# Mutating a minibinder against a bacterial DUF2695 protein

The target was a DUF2695 domain-containing protein from bacteria.

Target sequence: MDEKQRKKELTKEFKQKQREAFEQSLPMERVLFEKLFDYLDIKLEENECDDTNKLTREFLTKNKIENNQAVLSWLSENGGYCDCEILANIEEKFD

Starting binder sequence: NIIKKIIDKIVSILLSIFRYLMKKLRPIIRRLAARGLHSGKRRRAKKRAKKIKRGLYRFMHLVIKYRRMRIKERKAKRQQ

Co-folded model of the target and the binder:
């Protein structure tokens, strides 16, 4: 077996495991995160970001998310301290 | 399409610059907000910091909308 080919196969397997770990780490369904990003895109046209996660909290309440504090903590740990950062920094992790 | 790939690289650079500037601005704005508006100097500094943040956000708004369009295009292609 070619050593280059073996390294490529191991790299592919490693990246797949990382994607699976990310999905397992999510504090709510991926679909809900995707809806959150659409919501923020619309709401940030109407409202300036106030350096808080106010709009994200409104989304979680509207969608009756019981573990909203876990979701908010996860977002801030991943670089989403405010609504504009959530849209700018967090959505790319779901790409 | 090579033009879209070039634009995507430019967008990535602009978003990196935006992240850097917001990282530097956030502690300044938080310190001013925590202390309130009890001093004229602090009130003026808070207003100036908010103006700078508003300008950065307005500039980056179009960049973020373009990136979101590209993300949705890639999702649509994966589902074909």
């Amino acid at each position: 077996m070619d050593e280059k080919q073996r390294k490529k196969e191991l790299t592919k397997e490693f990246k797949q495991k990382q994607r699976e770990a990310f999905e397992q780490s999510l504090p709510m369904e991926r679909v809900l995160f995707e809806k959150l990003f659409d919501y923020l895109d619309i709401k940030l046209e109407e409202n300036e970001c106030d350096d808080t996660n106010k709009l994200t909290r409104e989304f979680l309440t509207k969608n009756k998310i019981e573990n909203n504090q876990a979701v908010l903590s996860w977002l801030s740990e991943n670089g989403g301290y405010c609504d504009c950062e959530i849209l700018a920094n967090i959505e790319e992790k779901f790409d | 399409n090579i033009i879209k790939k070039i634009i995507d690289k430019i967008v990535s650079i602009l978003l990196s610059i935006f992240r850097y500037l917001m990282k530097k601005l956030r502690p300044i704005i938080r310190r001013l907000a925590a202390r309130g508006l009890h001093s004229g100097k602090r009130r003026r500094a808070k207003k100036r910091a908010k103006k700078i943040k508003r300008g950065l956000y307005r500039f980056m708004h179009l960049v973020i909308k373009y990136r979101r369009m590209r993300i949705k295009e890639r999702k649509a292609k994966r589902q074909q």

Nothing was measured at the bench; all structures and effects on binding were computed.

## Variant 1: p.Arg67Ile

In the binder's second helix, Arg67 hydrogen-bonded to the target's backbone at Leu87 and Ala88, rested against Ala88 and formed a salt bridge with Glu92. With p.Arg67Ile, predicted binding weakened, and the starting design remained the incumbent, the best so far. The variant could not be placed reliably on the target. An isoleucine side chain offers neither charge nor hydrogen bonds, which probably explained the loss.

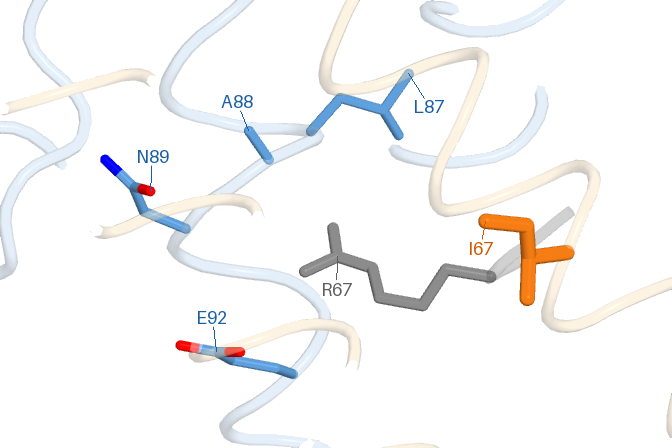
Binder mutation p.Arg67Ile is overlaid on the incumbent's pose, with the old side chain gray, the new one orange, and target Leu87, Ala88, Asn89 and Glu92 blue. Dashes in these pictures mark polar contacts in a single prediction; the text follows the consensus of the predictions, so the two can differ.

## Variant 2: p.Arg78Gln

Arg78, near the end of the binder's second helix, only grazed target Asp95. Were p.Arg78Gln adopted, the target was expected to be held more weakly, so the incumbent stood. No dependable complex emerged. Removing a positive charge may have reduced attraction to the acidic target, though so faint a contact explained little.

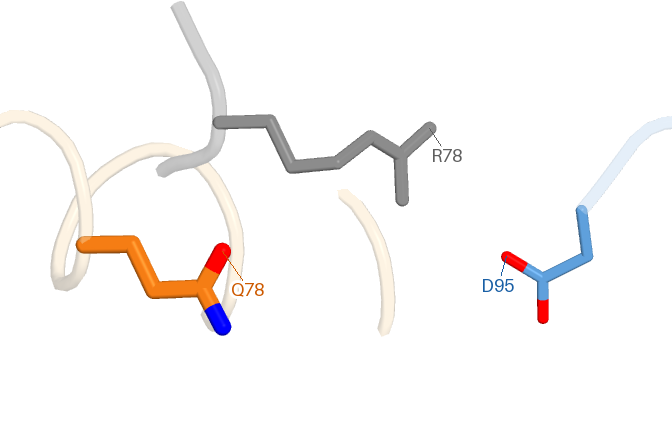
Mutation p.Arg78Gln is superimposed on the incumbent's pose beside target Asp95.

## Variant 3: p.Arg78Lys

Lysine replaced the same arginine, keeping a positive charge at the position bordering target Asp95. The predicted effect on binding, judged against the incumbent, was a reduction, and the mutation was dropped. The binding geometry was again uncertain. Charge alone apparently did not suffice; arginine's longer reach or broad guanidinium group may have mattered.

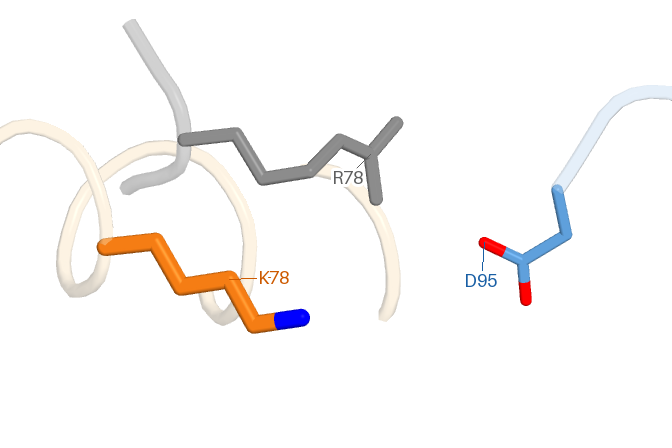
Mutation p.Arg78Lys is laid onto the incumbent's pose near target Asp95.

## Variant 4: p.Arg78Met

Methionine, long but uncharged, was tried where binder Arg78 brushed target Asp95. The variant's computed affinity came out behind the incumbent's, and it was set aside. It yielded no trustworthy pose. Glutamine, lysine and methionine had all fallen short, suggesting a preference for arginine that the contacts did not explain.

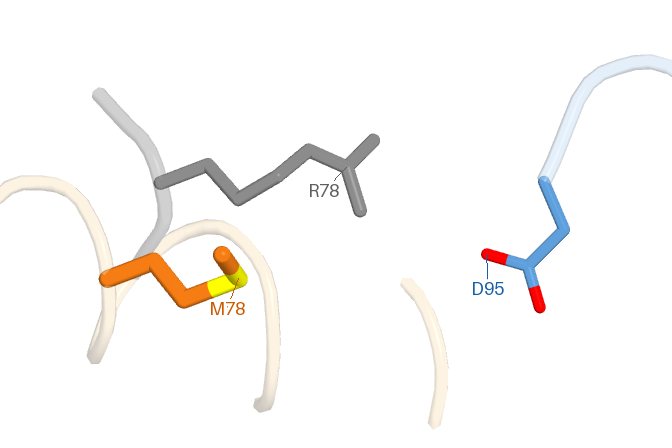
Target Asp95 appears with p.Arg78Met, overlaid on the incumbent's pose.

## Variant 5: p.Phe18Ile

Phe18, in the binder's first helix, made glancing contact with target Ala88. With isoleucine there, modelled binding weakened, and phenylalanine was kept. The new contacts could not be established. The shorter, β-branched side chain may have filled the space less well than an aromatic ring.

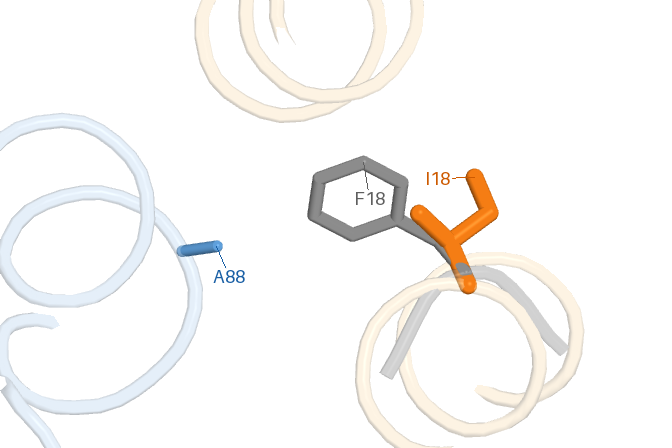
Mutation p.Phe18Ile is superimposed on the incumbent's pose beside target Ala88.

## Variant 6: p.Arg67Ile and p.Lys75Ile

Two basic residues of the binder's second helix became isoleucine: Arg67, which engaged target Leu87, Ala88 and Glu92, and Lys75, which paired with target Glu34. Were both adopted, a weaker hold on the target was predicted, so neither was kept. No convincing pose was found. Lost salt bridges were a plausible cause, but p.Arg67Ile had already been unfavorable alone, leaving the role of p.Lys75Ile unresolved.

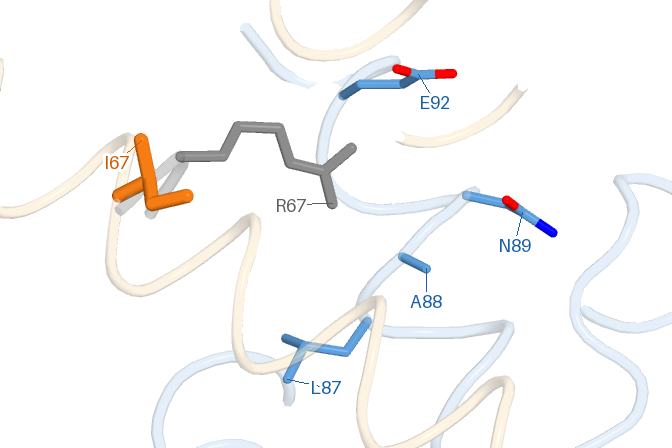
Mutation p.Arg67Ile is laid onto the incumbent's pose among target Leu87, Ala88, Asn89 and Glu92.

## Variant 7: p.Arg26Leu

From the binder's first helix, Arg26 formed salt bridges with target Asp51 and Glu85 and lay against Tyr81. The computed effect of p.Arg26Leu on binding was a reduction, and the incumbent stayed. The variant's placement was uncertain. Leucine might have suited the tyrosine ring, but presumably left the carboxylates without a partner.

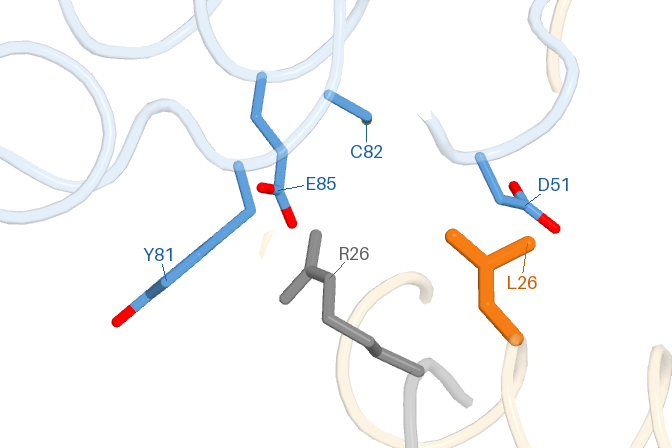
Mutation p.Arg26Leu is shown with target Asp51, Tyr81, Cys82 and Glu85.

## Variant 8: p.Arg54Lys

Arg54, in the binder's second helix, packed against target Glu48 and formed a salt bridge with it. The predicted affinity of the p.Arg54Lys variant came out far ahead, and it became the incumbent.

Lys54 still touched Glu48, though without the salt bridge in this structure. Elsewhere, binder Lys65 gained packing against target Asp41, while binder Lys53 lost its packing against target Asp51. The slimmer side chain may have let the helix settle more favorably, but these modest shifts did not account for so large a gain.

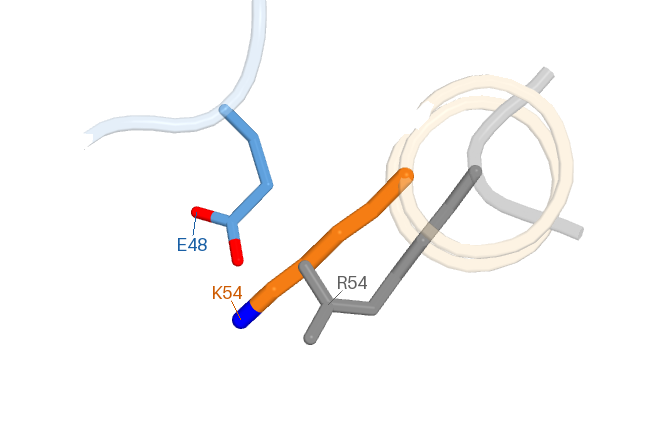
Mutation p.Arg54Lys is shown beside target Glu48.

## Variant 9: p.His61Arg

Midway along the incumbent's second helix, His61 hydrogen-bonded to the backbone and side chain of target Asp41 and leaned on Leu44 and Glu45. With p.His61Arg, predicted binding improved, and the mutation joined p.Arg54Lys in a new incumbent.

Arg61 kept the backbone hydrogen bond and formed salt bridges with Asp41 and Glu45. Histidine is mostly uncharged at neutral pH, so a full positive charge probably suited this acidic patch better. Binder Lys53 also regained its packing on target Asp51, whereas binder Tyr57 lost a hydrogen bond to that residue and binder Lys65 no longer packed against target Asp41.

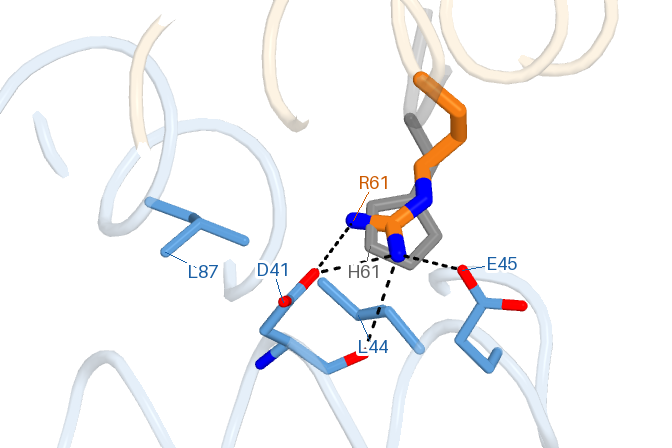
Mutation p.His61Arg appears with target Asp41, Leu44, Glu45 and Leu87.

## Variant 10: p.Arg68Gln

Arg68, in the binder's second helix, nestled against target Phe37, Asp41, Leu87 and Glu91 and formed salt bridges with Asp38, Asp41 and Glu91. Were p.Arg68Gln adopted, the target was expected to be held far more weakly, so arginine stayed. No reliable complex was obtained. Shorter and neutral, glutamine probably could neither fill this site nor balance its clustered charges.

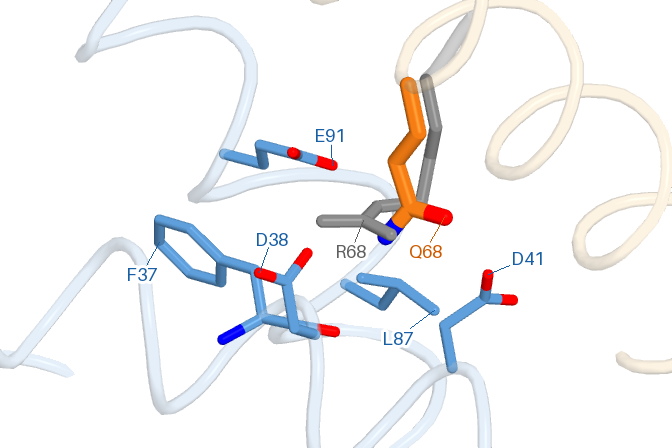
Mutation p.Arg68Gln is overlaid on the incumbent's pose among target Phe37, Asp38, Asp41, Leu87 and Glu91.

## Variant 11: p.Ile64Phe and p.Arg74Lys

In the binder's second helix, Ile64 touched target Ala88, and Arg74 paired with target Asp95. The modelled effect of the two mutations on binding was a large reduction, and both were discarded. The variant had no well-defined pose. Phenylalanine may have crowded the target surface, or lysine may have paired less well with Asp95; neither mutation was tested alone.

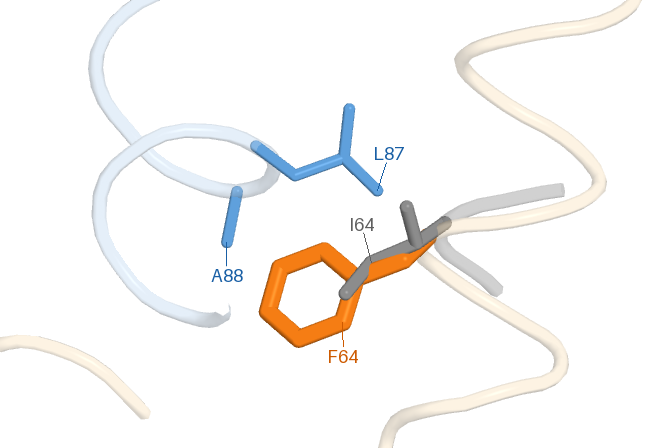
Mutation p.Ile64Phe is laid onto the incumbent's pose near target Leu87 and Ala88.

## Variant 12: p.Phe18Tyr and p.Leu62Pro

Binder Phe18 now rested on target Ala88, while Leu62, in the binder's second helix, had no lasting contact with the target. The double variant's computed affinity came out ahead, and both mutations were carried into the new incumbent.

Tyr18 still rested on Ala88, Pro62 likewise made no consistent target contact, and binder Arg26 lost its salt bridge to target Asp51. These contacts did not explain the gain, and neither mutation could be credited separately. Tyrosine preserved the aromatic ring, whereas proline usually bends or destabilizes a helix, making this a poor basis for a general rule.

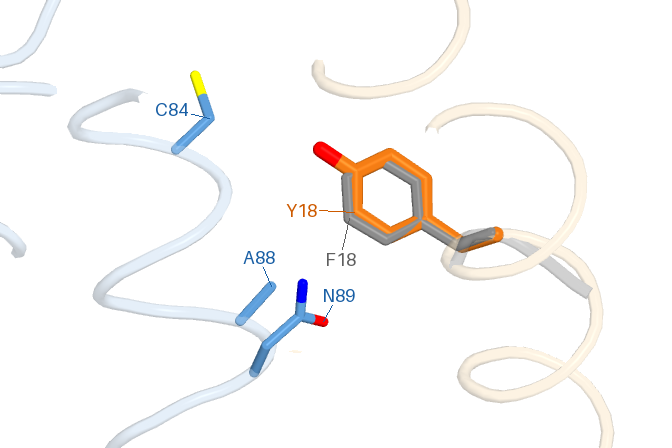
Mutation p.Phe18Tyr is shown with target Cys84, Ala88 and Asn89.

## Variant 13: p.Arg19Phe

Arg19, in the binder's first helix, touched and hydrogen-bonded to target Asn89 and formed a salt bridge with Glu92. With p.Arg19Phe, predicted binding weakened, and the incumbent was retained.

Phe19 lay against target Ala88 and Asn89 but made neither polar interaction. Packing was also lost between binder Tyr18 and target Ala88, and between binder Met22 and target Glu85. The ring seemingly disturbed its neighbors while giving too little in return.

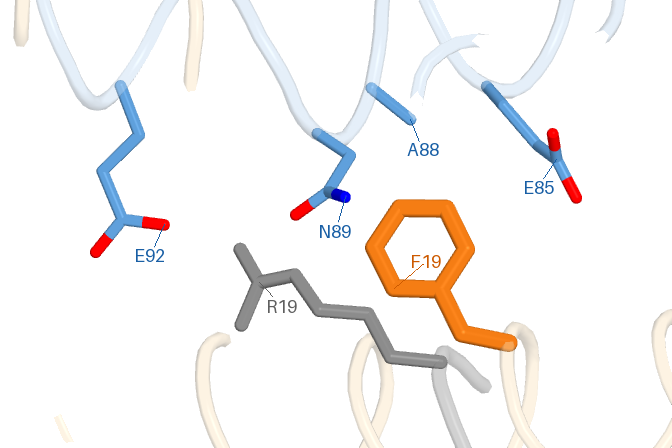
Mutation p.Arg19Phe appears with target Glu85, Ala88, Asn89 and Glu92.

## Variant 14: p.Arg58Ala

Arg58, in the binder's second helix, formed a salt bridge with target Glu48. Were p.Arg58Ala adopted, the target was expected to be held about equally tightly, and the incumbent was left unchanged. Ala58 made no persistent target contact. The bridge seemed dispensable, perhaps because binder Lys54 was also within reach of Glu48.

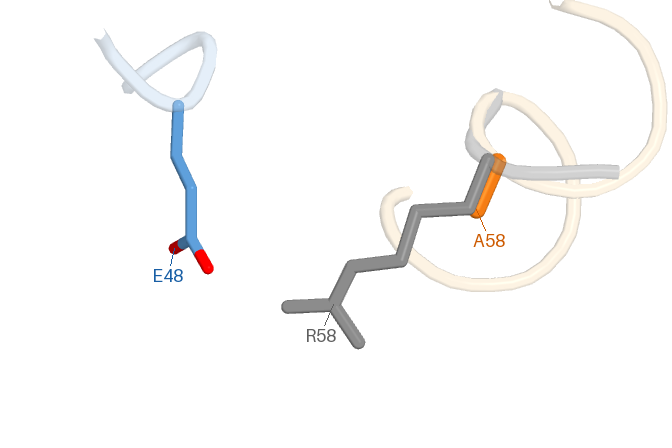
Mutation p.Arg58Ala is shown with target Glu48.

## Variant 15: p.Arg26Gln and p.Arg68Lys

Binder Arg26 lay against target Tyr81 and paired with Glu85, while binder Arg68 bridged target Asp38, Asp41 and Glu91 beside Phe37 and Leu87. The predicted effect of the two mutations on binding was a large reduction, so both arginines remained. The complex could not be modelled with confidence. Lysine may have lacked the spread of hydrogen-bond donors needed at position 68, but position 26 also lost its charge, so the blame could not be apportioned.

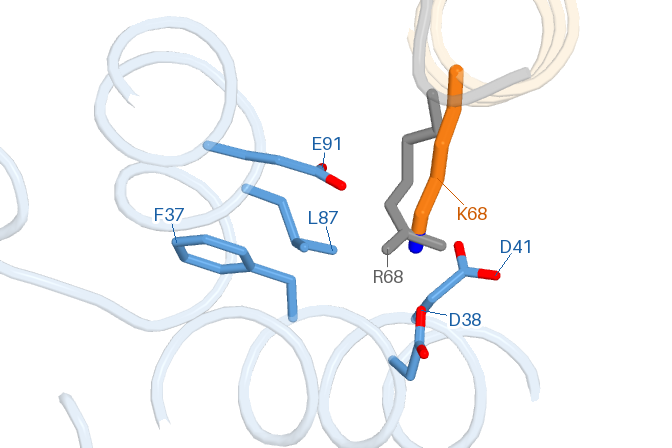
Mutation p.Arg68Lys appears with target Phe37, Asp38, Asp41, Leu87 and Glu91.

## Variant 16: p.Arg68Tyr

Tyrosine replaced binder Arg68, which touched target Phe37 and Leu87 as well as the surrounding carboxylates. The variant's computed affinity came out far behind the incumbent's, and it was rejected. No credible pose resulted. As with glutamine, a neutral side chain apparently could not replace the salt bridges, even with a ring available for packing.

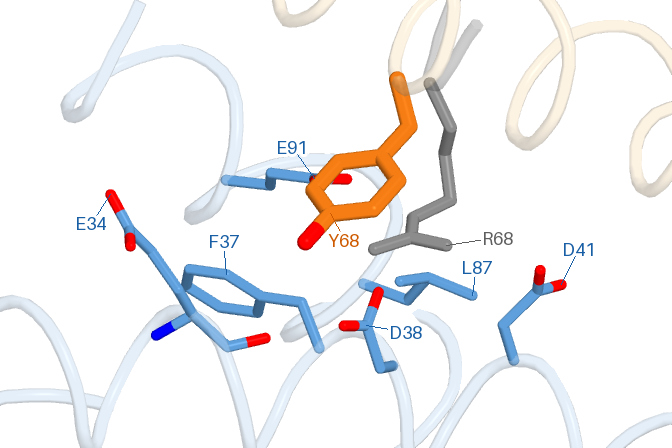
Mutation p.Arg68Tyr is overlaid on the incumbent's pose among target Glu34, Phe37, Asp38, Asp41, Leu87 and Glu91.

## The final design and the target's preferences

The best design was variant 12, carrying p.Phe18Tyr, p.Arg54Lys, p.His61Arg and p.Leu62Pro. Its interface was modelled with confidence, and its predicted binding was far better than the starting design's.

Final binder sequence: NIIKKIIDKIVSILLSIYRYLMKKLRPIIRRLAARGLHSGKRRRAKKRAKKIKKGLYRFMRPVIKYRRMRIKERKAKRQQ

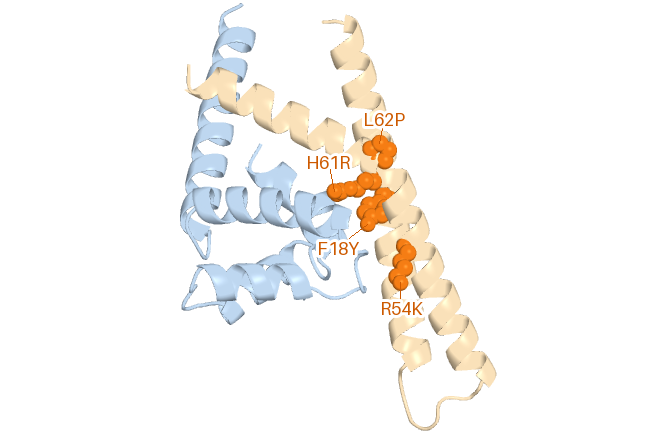
The final complex shows the target in pale blue and the binder in pale orange, with side chains that differ from the start as orange spheres.

The predictions favored a binder that met this acidic surface with well-placed positive charges. The strongest case was binder Arg68, amid target Asp38, Asp41 and Glu91. Arginine was also preferred at binder position 61, facing target Asp41 and Glu45; at 19 and 67, facing target Glu92; at 26, facing target Glu85; and at 78, which paired with target Asp95 in the final complex. Near target Glu48, however, binder position 54 favored lysine, which formed a salt bridge there in the final complex, and position 58 tolerated alanine.

Between the charges, the favored design kept an aromatic residue at 18 against target Ala88, Ile64 against target Leu87 and Ala88, and the never-mutated Tyr57 against target Leu44 and Cys84. The predictions argued against trading the key arginines for neutral or hydrophobic side chains, and against assuming that lysine and arginine were interchangeable.